Target, a universal stress protein from a Chloroflexia bacterium: MEGSYERFIVPVAGTPADDRVLAIVQHLLPAKGATVTLLYVVAVAQSMPLDAELPDDIARGEQALLRAETMARQALGGKRVQMHSELLQARSVGAAVVDEAIERSADAIIMTSSVRRKHGRPTLGETVNYIMLNAPCEVIAVRMAPVDPGLLEMSWR

Starting minibinder, 67 residues: GRHLFRLSSSSPESRALNLGWGIARHPENRALWEPFNILVGMASPEEQAEVMRELERFQREYREAQQ

A model of the two together, with the target as the first chain:
């Protein structure tokens, strides 16, 4: 088991939930080292070009990635870890994560999820559902314990 | 994938340049400058100089387009 996790995809949202994901990665890292790809995806509306200029979204994405990089150095420091940070635009966040996992031959996607309400029904949301159903590798998700709904609404959408 | 547009490579230089064109249009937006300055600081001196040259070019081009 320990030797099967050499290439991680870690989608980040720029929220405190990112800390939980990095703690899980820390526990799964093999002694010989691993590659960790931090991934932020800007969702682009169907009405816009896929390469639309979205400076505020890019700024939020870079801020999230920089925060996650700092936390990763703290959580994974002293270990053999190669870090990559990627900022993507896509019409489907879940599909972009799966595509990146394929591109990088990932062994695992490590993420958080939370229960949302849509039309009164509980759901994990479109992104989490897509990744769980379509990923080419293991998916390890922490379903966050229920807390103040305002805090959780900043996680995966 | 066919529904994916990669904004940057992992390099601090490339990531800074993606912010630079927004900075040229909105130089007062601190949210753009904060990550830009951090990323520039992570780049080599040669890359820093190139990023700053490109930012000046973006600013000049934007001013000219505004006439």
């Amino acid at each position: 088991m320990e030797g099967s996790y050499e290439r991680f995809i870690v989608p980040v949202a720029g929220t405190p939930a990112d800390d939980r994901v990095l703690a899980i990665v820390q526990h799964l890292l093999p002694a010989k080292g691993a590659t960790v790809t931090l991934l932020y995806v800007v969702a682009v509306a169907q009405s816009m070009p896929l390469d639309a200029e979205l400076p505020d979204d890019i700024a939020r994405g870079e801020q999230a990635l920089l925060r996650a990089e700092t936390m990763a150095r703290q959580a994974l420091g002293g270990k053999r870890v190669q870090m990559h940070s990627e900022l993507l635009q896509a019409r489907s966040v879940g599909a972009a994560v799966v595509d990146e996992a394929i591109e990088r031959s990932a062994d695992a996607i490590i993420m958080t999820s939370s229960v949302r309400r849509k039309h009164g029904r509980p759901t994990l949301g479109e992104t989490v559902n897509y990744i769980m159903l379509n990923a080419p590798c293991e998916v390890i998700a922490v379903r966050m314990a229920p807390v103040d709904p305002g805090l959780l609404e900043m996680s995966w959408r | 994938g066919r529904h994916l547009f990669r904004l940057s490579s992992s390099s601090p230089e490339s990531r800074a340049l993606n912010l630079g064109w927004g900075i040229a249009r909105h130089p007062e937006n601190r949210a753009l400058w904060e990550p830009f300055n951090i990323l520039v600081g992570m780049a080599s001196p040669e890359e820093q100089a190139e990023v700053m040259r490109e930012l000046e070019r973006f600013q000049r081009e934007y001013r000219e387009a505004q006439q």

The site combines a target strand (H84 to A90) with neighboring helices and loops. It is rich in acidic residues, including E53, E62, E69, E86 and E100, set among nonpolar ones such as L50, I58, L66 and L88. The starting binder pairs its backbone with that strand through F5 and L7, forms salt bridges through R6 and R15, and lays two helices against the target helix that begins at P55.

All structures and outcomes here are computed rather than measured, and each verdict on binding comes from a predicted interface.

## Trial 1: L32F and E34K

The binder with L32F and E34K is predicted to bind less avidly than the starting design. In the binder's second helix, F32 extends leucine's contact with target P55 to D56 and A59, while K34 loses a marginal contact with target Q63. Binder N29 loses its hydrogen bond to target D56. The larger ring may disturb that corner, though neither mutation is tested alone. Both are dropped.

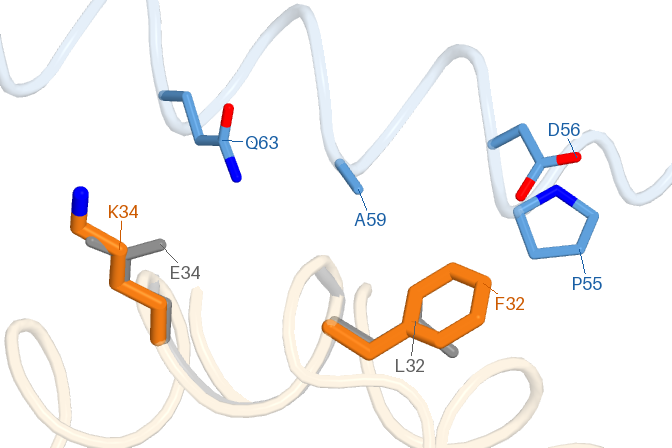
L32F and E34K near target P55, D56, A59 and Q63, with old side chains gray, new ones orange and target residues blue. Throughout, dashed lines are the polar contacts of just the one model drawn; some don't hold up in repeat predictions, and the text doesn't count them.

## Trial 2: F5I and G22E

For this binder, F5I with G22E is modelled as roughly binding-neutral. On the binder's strand, I5 keeps the packing against target L50 and D51 and the backbone hydrogen bond to Q89, but no longer packs against Q89. In the first helix, G22 only grazed target P55; E22 reaches I58 but brings its charge near target E53, so gain and cost may cancel. The starting sequence remains the working design.

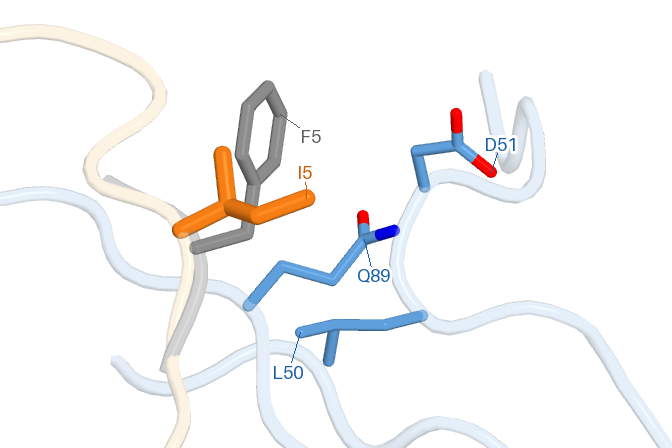
F5I beside target L50, D51 and Q89.

## Trial 3: R6M and L39F

R6M with L39F weakens predicted affinity for the target. The binder's strand residue R6 formed salt bridges with target E86 and E100 and rested on L88, whereas M6 only brushes L87 and L88. In the second helix, F39 keeps target L66 but loses E62. Removing a positive charge from an acidic patch is the likelier cause, and the pair is set aside.

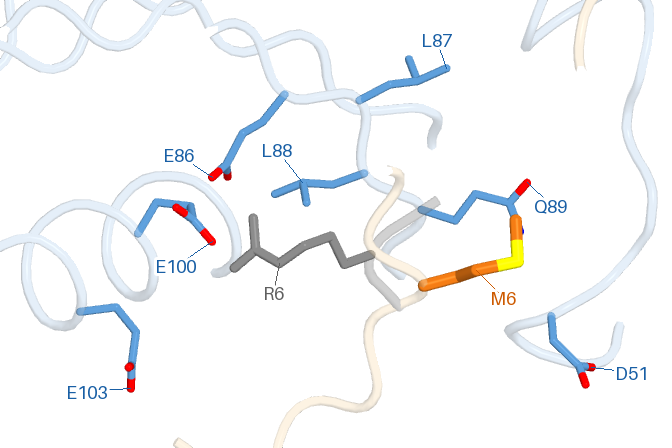
R6M among target E86, L87, L88, E100 and E103.

## Trial 4: L4A and F5I

Once L4A and F5I are in the sequence, affinity is expected to be higher. Both strand positions keep their target partners: L88 and A96 for A4, and L50, D51 and Q89 for I5. Binder R2 and H3 gain backbone hydrogen bonds to target D99, and R6 adds a salt bridge to target E103. Smaller side chains may let this segment settle more closely. Both mutations enter the working design.

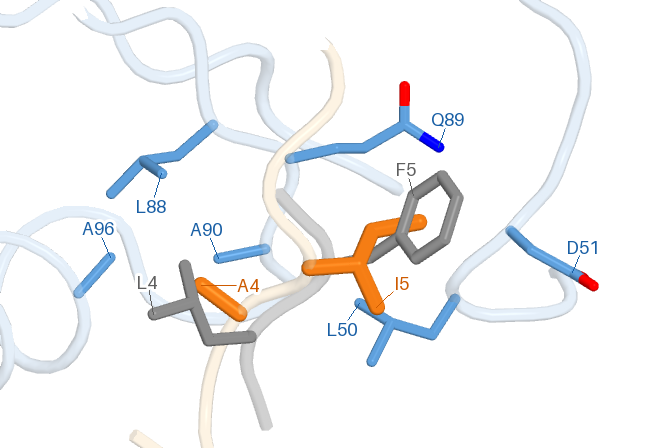
L4A and F5I against target L50, D51, L88, Q89 and A96.

## Trial 5: S10H and R15I

Relative to the working design, the S10H and R15I variant sharply reduces computed binding. Binder S10, in a loop, hydrogen-bonded to the backbone of target S85, and R15, in the first helix, paired with target E62 and E69. The variant cannot be placed reliably, so its contacts are unknown. Isoleucine cannot replace those salt bridges, and histidine may fit poorly where serine sat. Neither is kept.

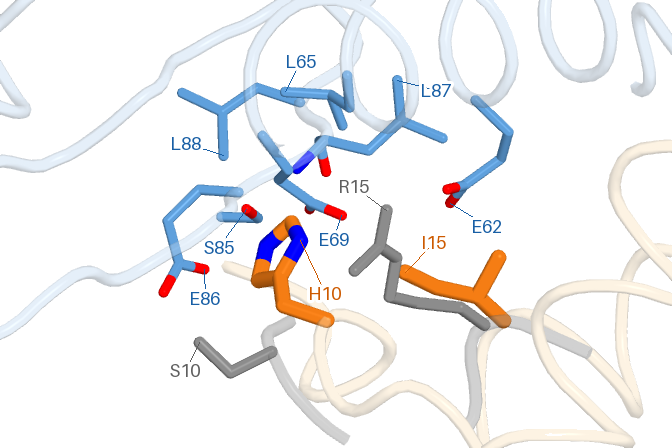
S10H and R15I laid onto the earlier design's pose, near target E62, E69, S85 and E86.

## Trial 6: H3R and N29E

The H3R and N29E variant is predicted to bind far less strongly. These binder loop residues both made hydrogen bonds, H3 to target D99 and N29 to target D56. No dependable binding arrangement emerges for the variant. Repulsion between the new glutamate and target D56 is plausible, but cannot be separated from the effect of R3. The working design stands.

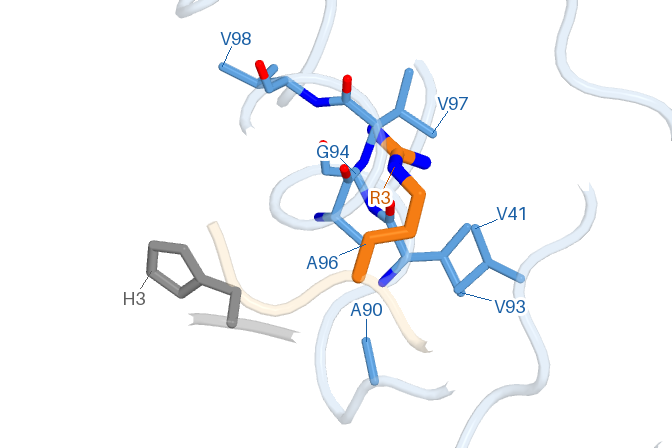
H3R laid onto the earlier design's pose, near target A90, V93, G94 and A96.

## Trial 7: H3D and N37R

With H3D and N37R, the binder is expected to bind more avidly than the working design. H3 lay against target A95 and D99; D3 turns to target R91, making a salt bridge and a backbone hydrogen bond. Binder A4 shifts from target L88 to A90. Position 37, in the second helix, has no lasting contact before or after, which suggests, without proving, that the new charge pair matters more. Both mutations are carried forward.

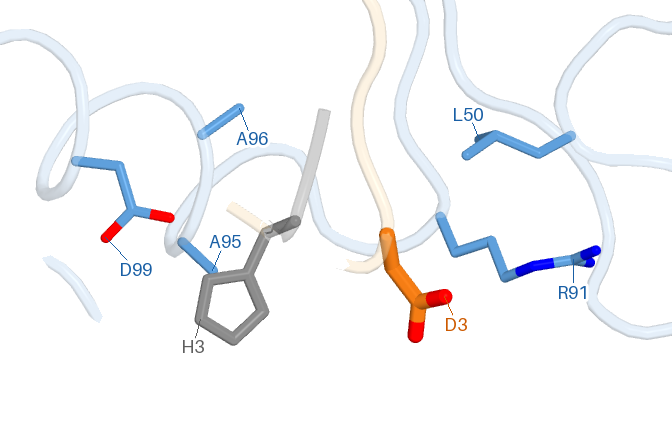
H3D with target R91, A95 and D99.

## Trial 8: S8R and G20A

In the prediction, S8R with G20A greatly hinders binding. Binder S8 hydrogen-bonded to target E62 and the backbone of L87, while R8 finds no stable partner despite the acidic surroundings. Binder S10 also loses its bonds to target S85 and E86. Position 20, in the first helix, stays out of contact. Arginine may be too bulky for this loop, and the pair is dropped.

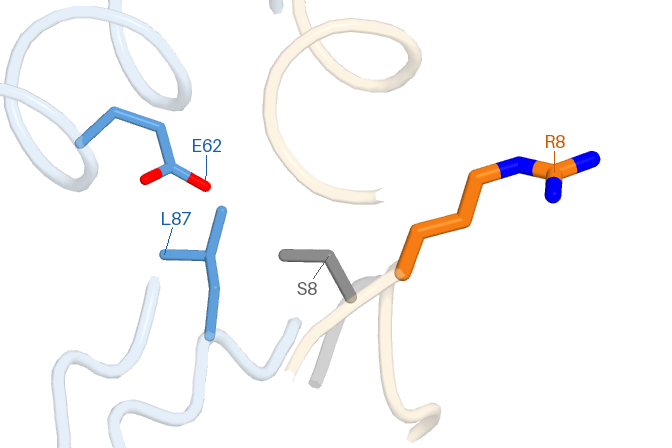
S8R near target E62 and L87.

## Trial 9: P35M and A43L

P35M with A43L severely weakens modelled affinity. In the binder's second helix, M35 adds target A59 and E62 to proline's contact with Q63, while binder L39 loses target L66. Loop position 43 makes no steady contact either way. These contacts do not explain so large a fall; a change in helix placement is one possibility. Neither mutation is retained.

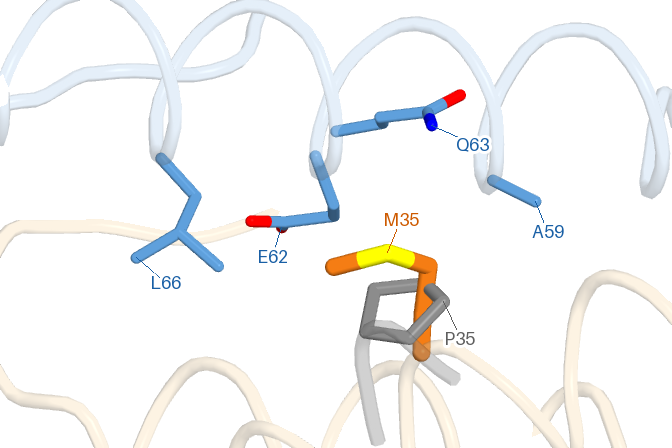
P35M facing target A59, E62, Q63 and L66.

## Trial 10: A4P and S9V

Once A4P and S9V are in place, predicted affinity is much lower. Binder position 4 moves from target A90 to L88, and neighboring D3 loses its whole hold on target R91. In the loop, V9 lacks the hydroxyl of S9 and loses the hydrogen bond to target E86. Proline restricts the backbone and may pull D3 out of line. The working design is unchanged.

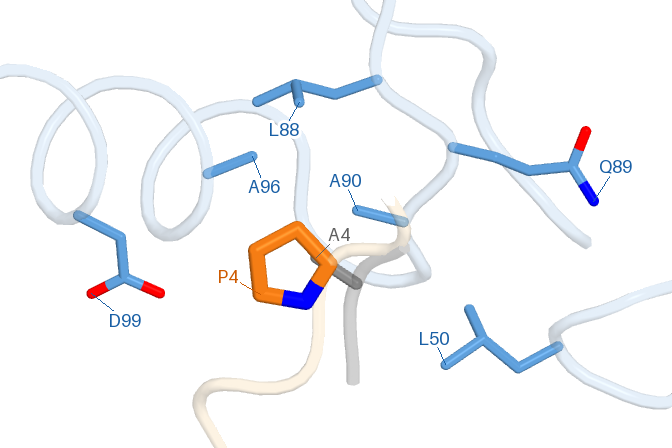
A4P beside target L88, Q89, A90 and A96.

## Trial 11: S8A and R25L

The computed effect of S8A with R25L is a large reduction in binding. Binder A8 loses serine's hydrogen bonds to target E62 and L87, and S9 and S10 lose theirs to the target strand. In the first helix, L25 trades arginine's salt bridge with target E53 for contact with P55. The loop loosens with a small replacement too, so bulk alone seems an inadequate explanation; serine may help shape it. Both mutations are discarded.

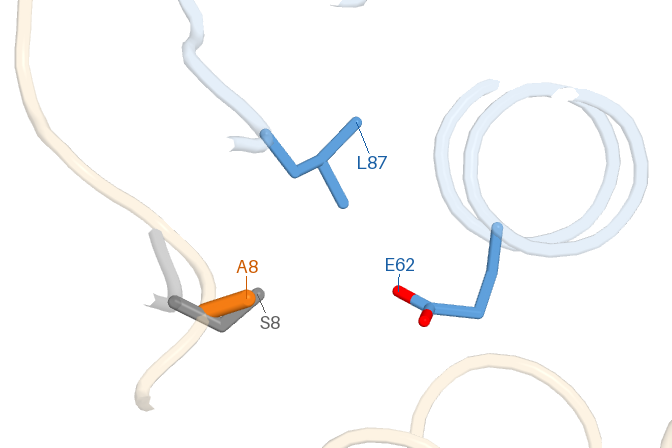
S8A near target E62 and L87.

## Trial 12: L7I and M42F

The L7I and M42F variant is expected to bind much less strongly. Just past the binder's strand, I7 retains leucine's contacts with target I58, L87 and Q89 and adds L88. In the second helix, M42 skimmed target L66 and E69, and F42 skims only L66. The contacts offer no clear reason for the loss, and the pair is not kept.

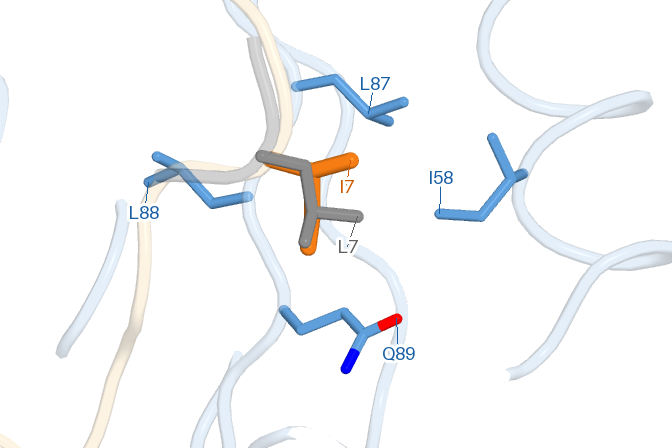
L7I among target I58, L87, L88 and Q89.

## Trial 13: D3G and I5D

The binder with D3G and I5D is modelled to bind far less avidly than the working design. G3 gives up the salt bridge and backbone bond to target R91. D5 keeps its backbone bond to target Q89 but packs only against L50, losing D51 and Q89. Both the lost charge pair and an acid placed near target L50 and D51 could contribute. Neither mutation stays.

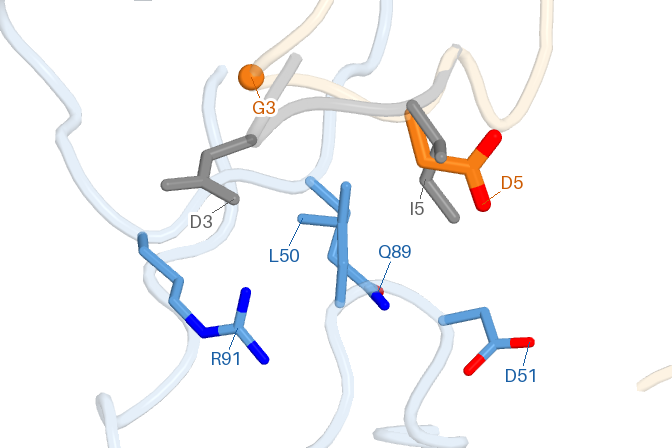
D3G and I5D with target L50, D51, Q89 and R91.

## Trial 14: L7M and R15K

For this binder, L7M with R15K strongly hinders predicted binding. M7 keeps leucine's contacts and adds target L88. K15 retains the salt bridge to target E62 but loses E69, bonding to S85 instead. Binder R6 also loses target E103. Arginine's broad charged group may span two glutamates better than lysine can, though M7 may share the blame. The working design holds.

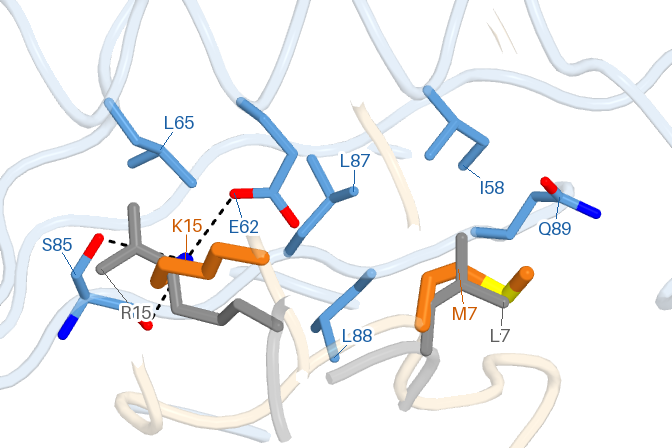
L7M and R15K near target I58, E62, S85, L87 and L88.

## Trial 15: G22L and M42R

G22L with M42R improves computed affinity for the target. Where glycine had no steady contact, binder L22 rests on target E53 and I58, without the like charge that E22 brought. R42 turns a glancing contact into a salt bridge with target E69, although target R73 is close. These gains apparently outweigh the loss of hydrogen bonds from binder S8 and S9. Both mutations join the working design.

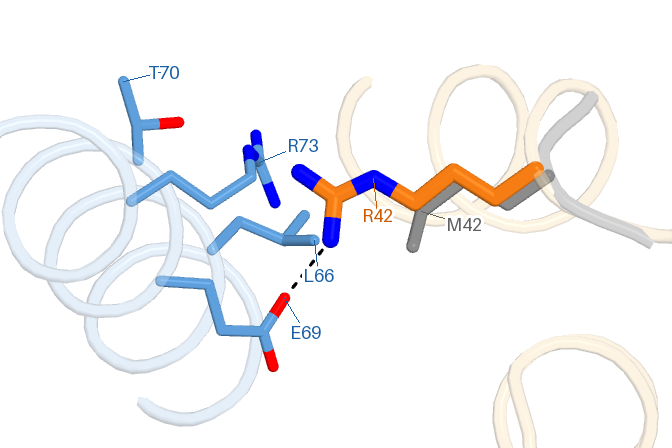
M42R beside target L66, E69, T70 and R73.

## Trial 16: R15K and L39F

With R15K and L39F in the sequence, affinity is predicted to be lower. Binder K15 again exchanges target E69 for S85 while holding E62. F39 adds target E62 to its L66 contact, but binder L32 and P35 each lose some packing. Both mutations appeared in earlier losing pairs, so either could be responsible. They are dropped.

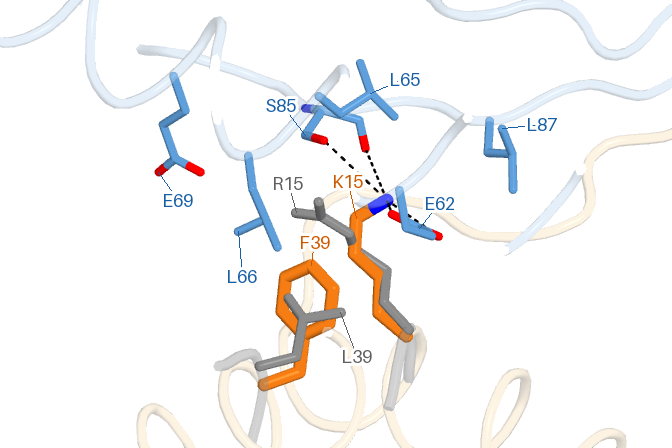
R15K and L39F with target E62, L66, E69 and S85.

## The final design and what the target favors

The best design is that of trial 15, carrying H3D, L4A, F5I, G22L, N37R and M42R. It is predicted to bind far better than the start, with a confidently modelled interface.

Final sequence: GRDAIRLSSSSPESRALNLGWLIARHPENRALWEPFRILVGRASPEEQAEVMRELERFQREYREAQQ

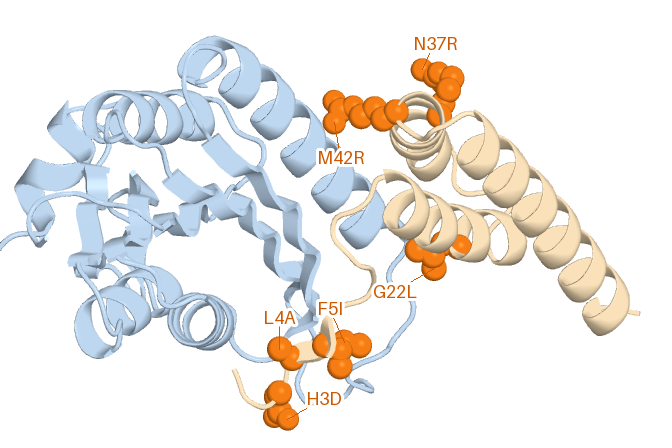
The final complex, with the target pale blue, the binder pale orange and side chains that differ from the start as orange spheres.

Because mutations came in pairs, preferences at single positions are inferences. The predictions favor a binder strand paired with the target's, with an acid at position 3 for target R91, a small residue at 4, a hydrophobic one at 5 and leucine at 7. They favor serines at 8 to 10, perhaps partly for loop shape, since the best design does without several of their hydrogen bonds.

Across the acidic surface, they favor binder arginines: R6 for target E86, E100 and E103, R15 for E62 and E69, R25 for E53, and R42 for E69. Binder L22, L32, P35, I38 and L39 supply nonpolar packing along the target helix from P55 to L66, and N29 offers a neutral partner to target D56.

The predictions argue against replacing those arginines, even with lysine at 15, and against proline at 4, acids at 5 or 29, and larger side chains at 32, 35 or 39. Extra contact alone does not reliably improve predicted binding.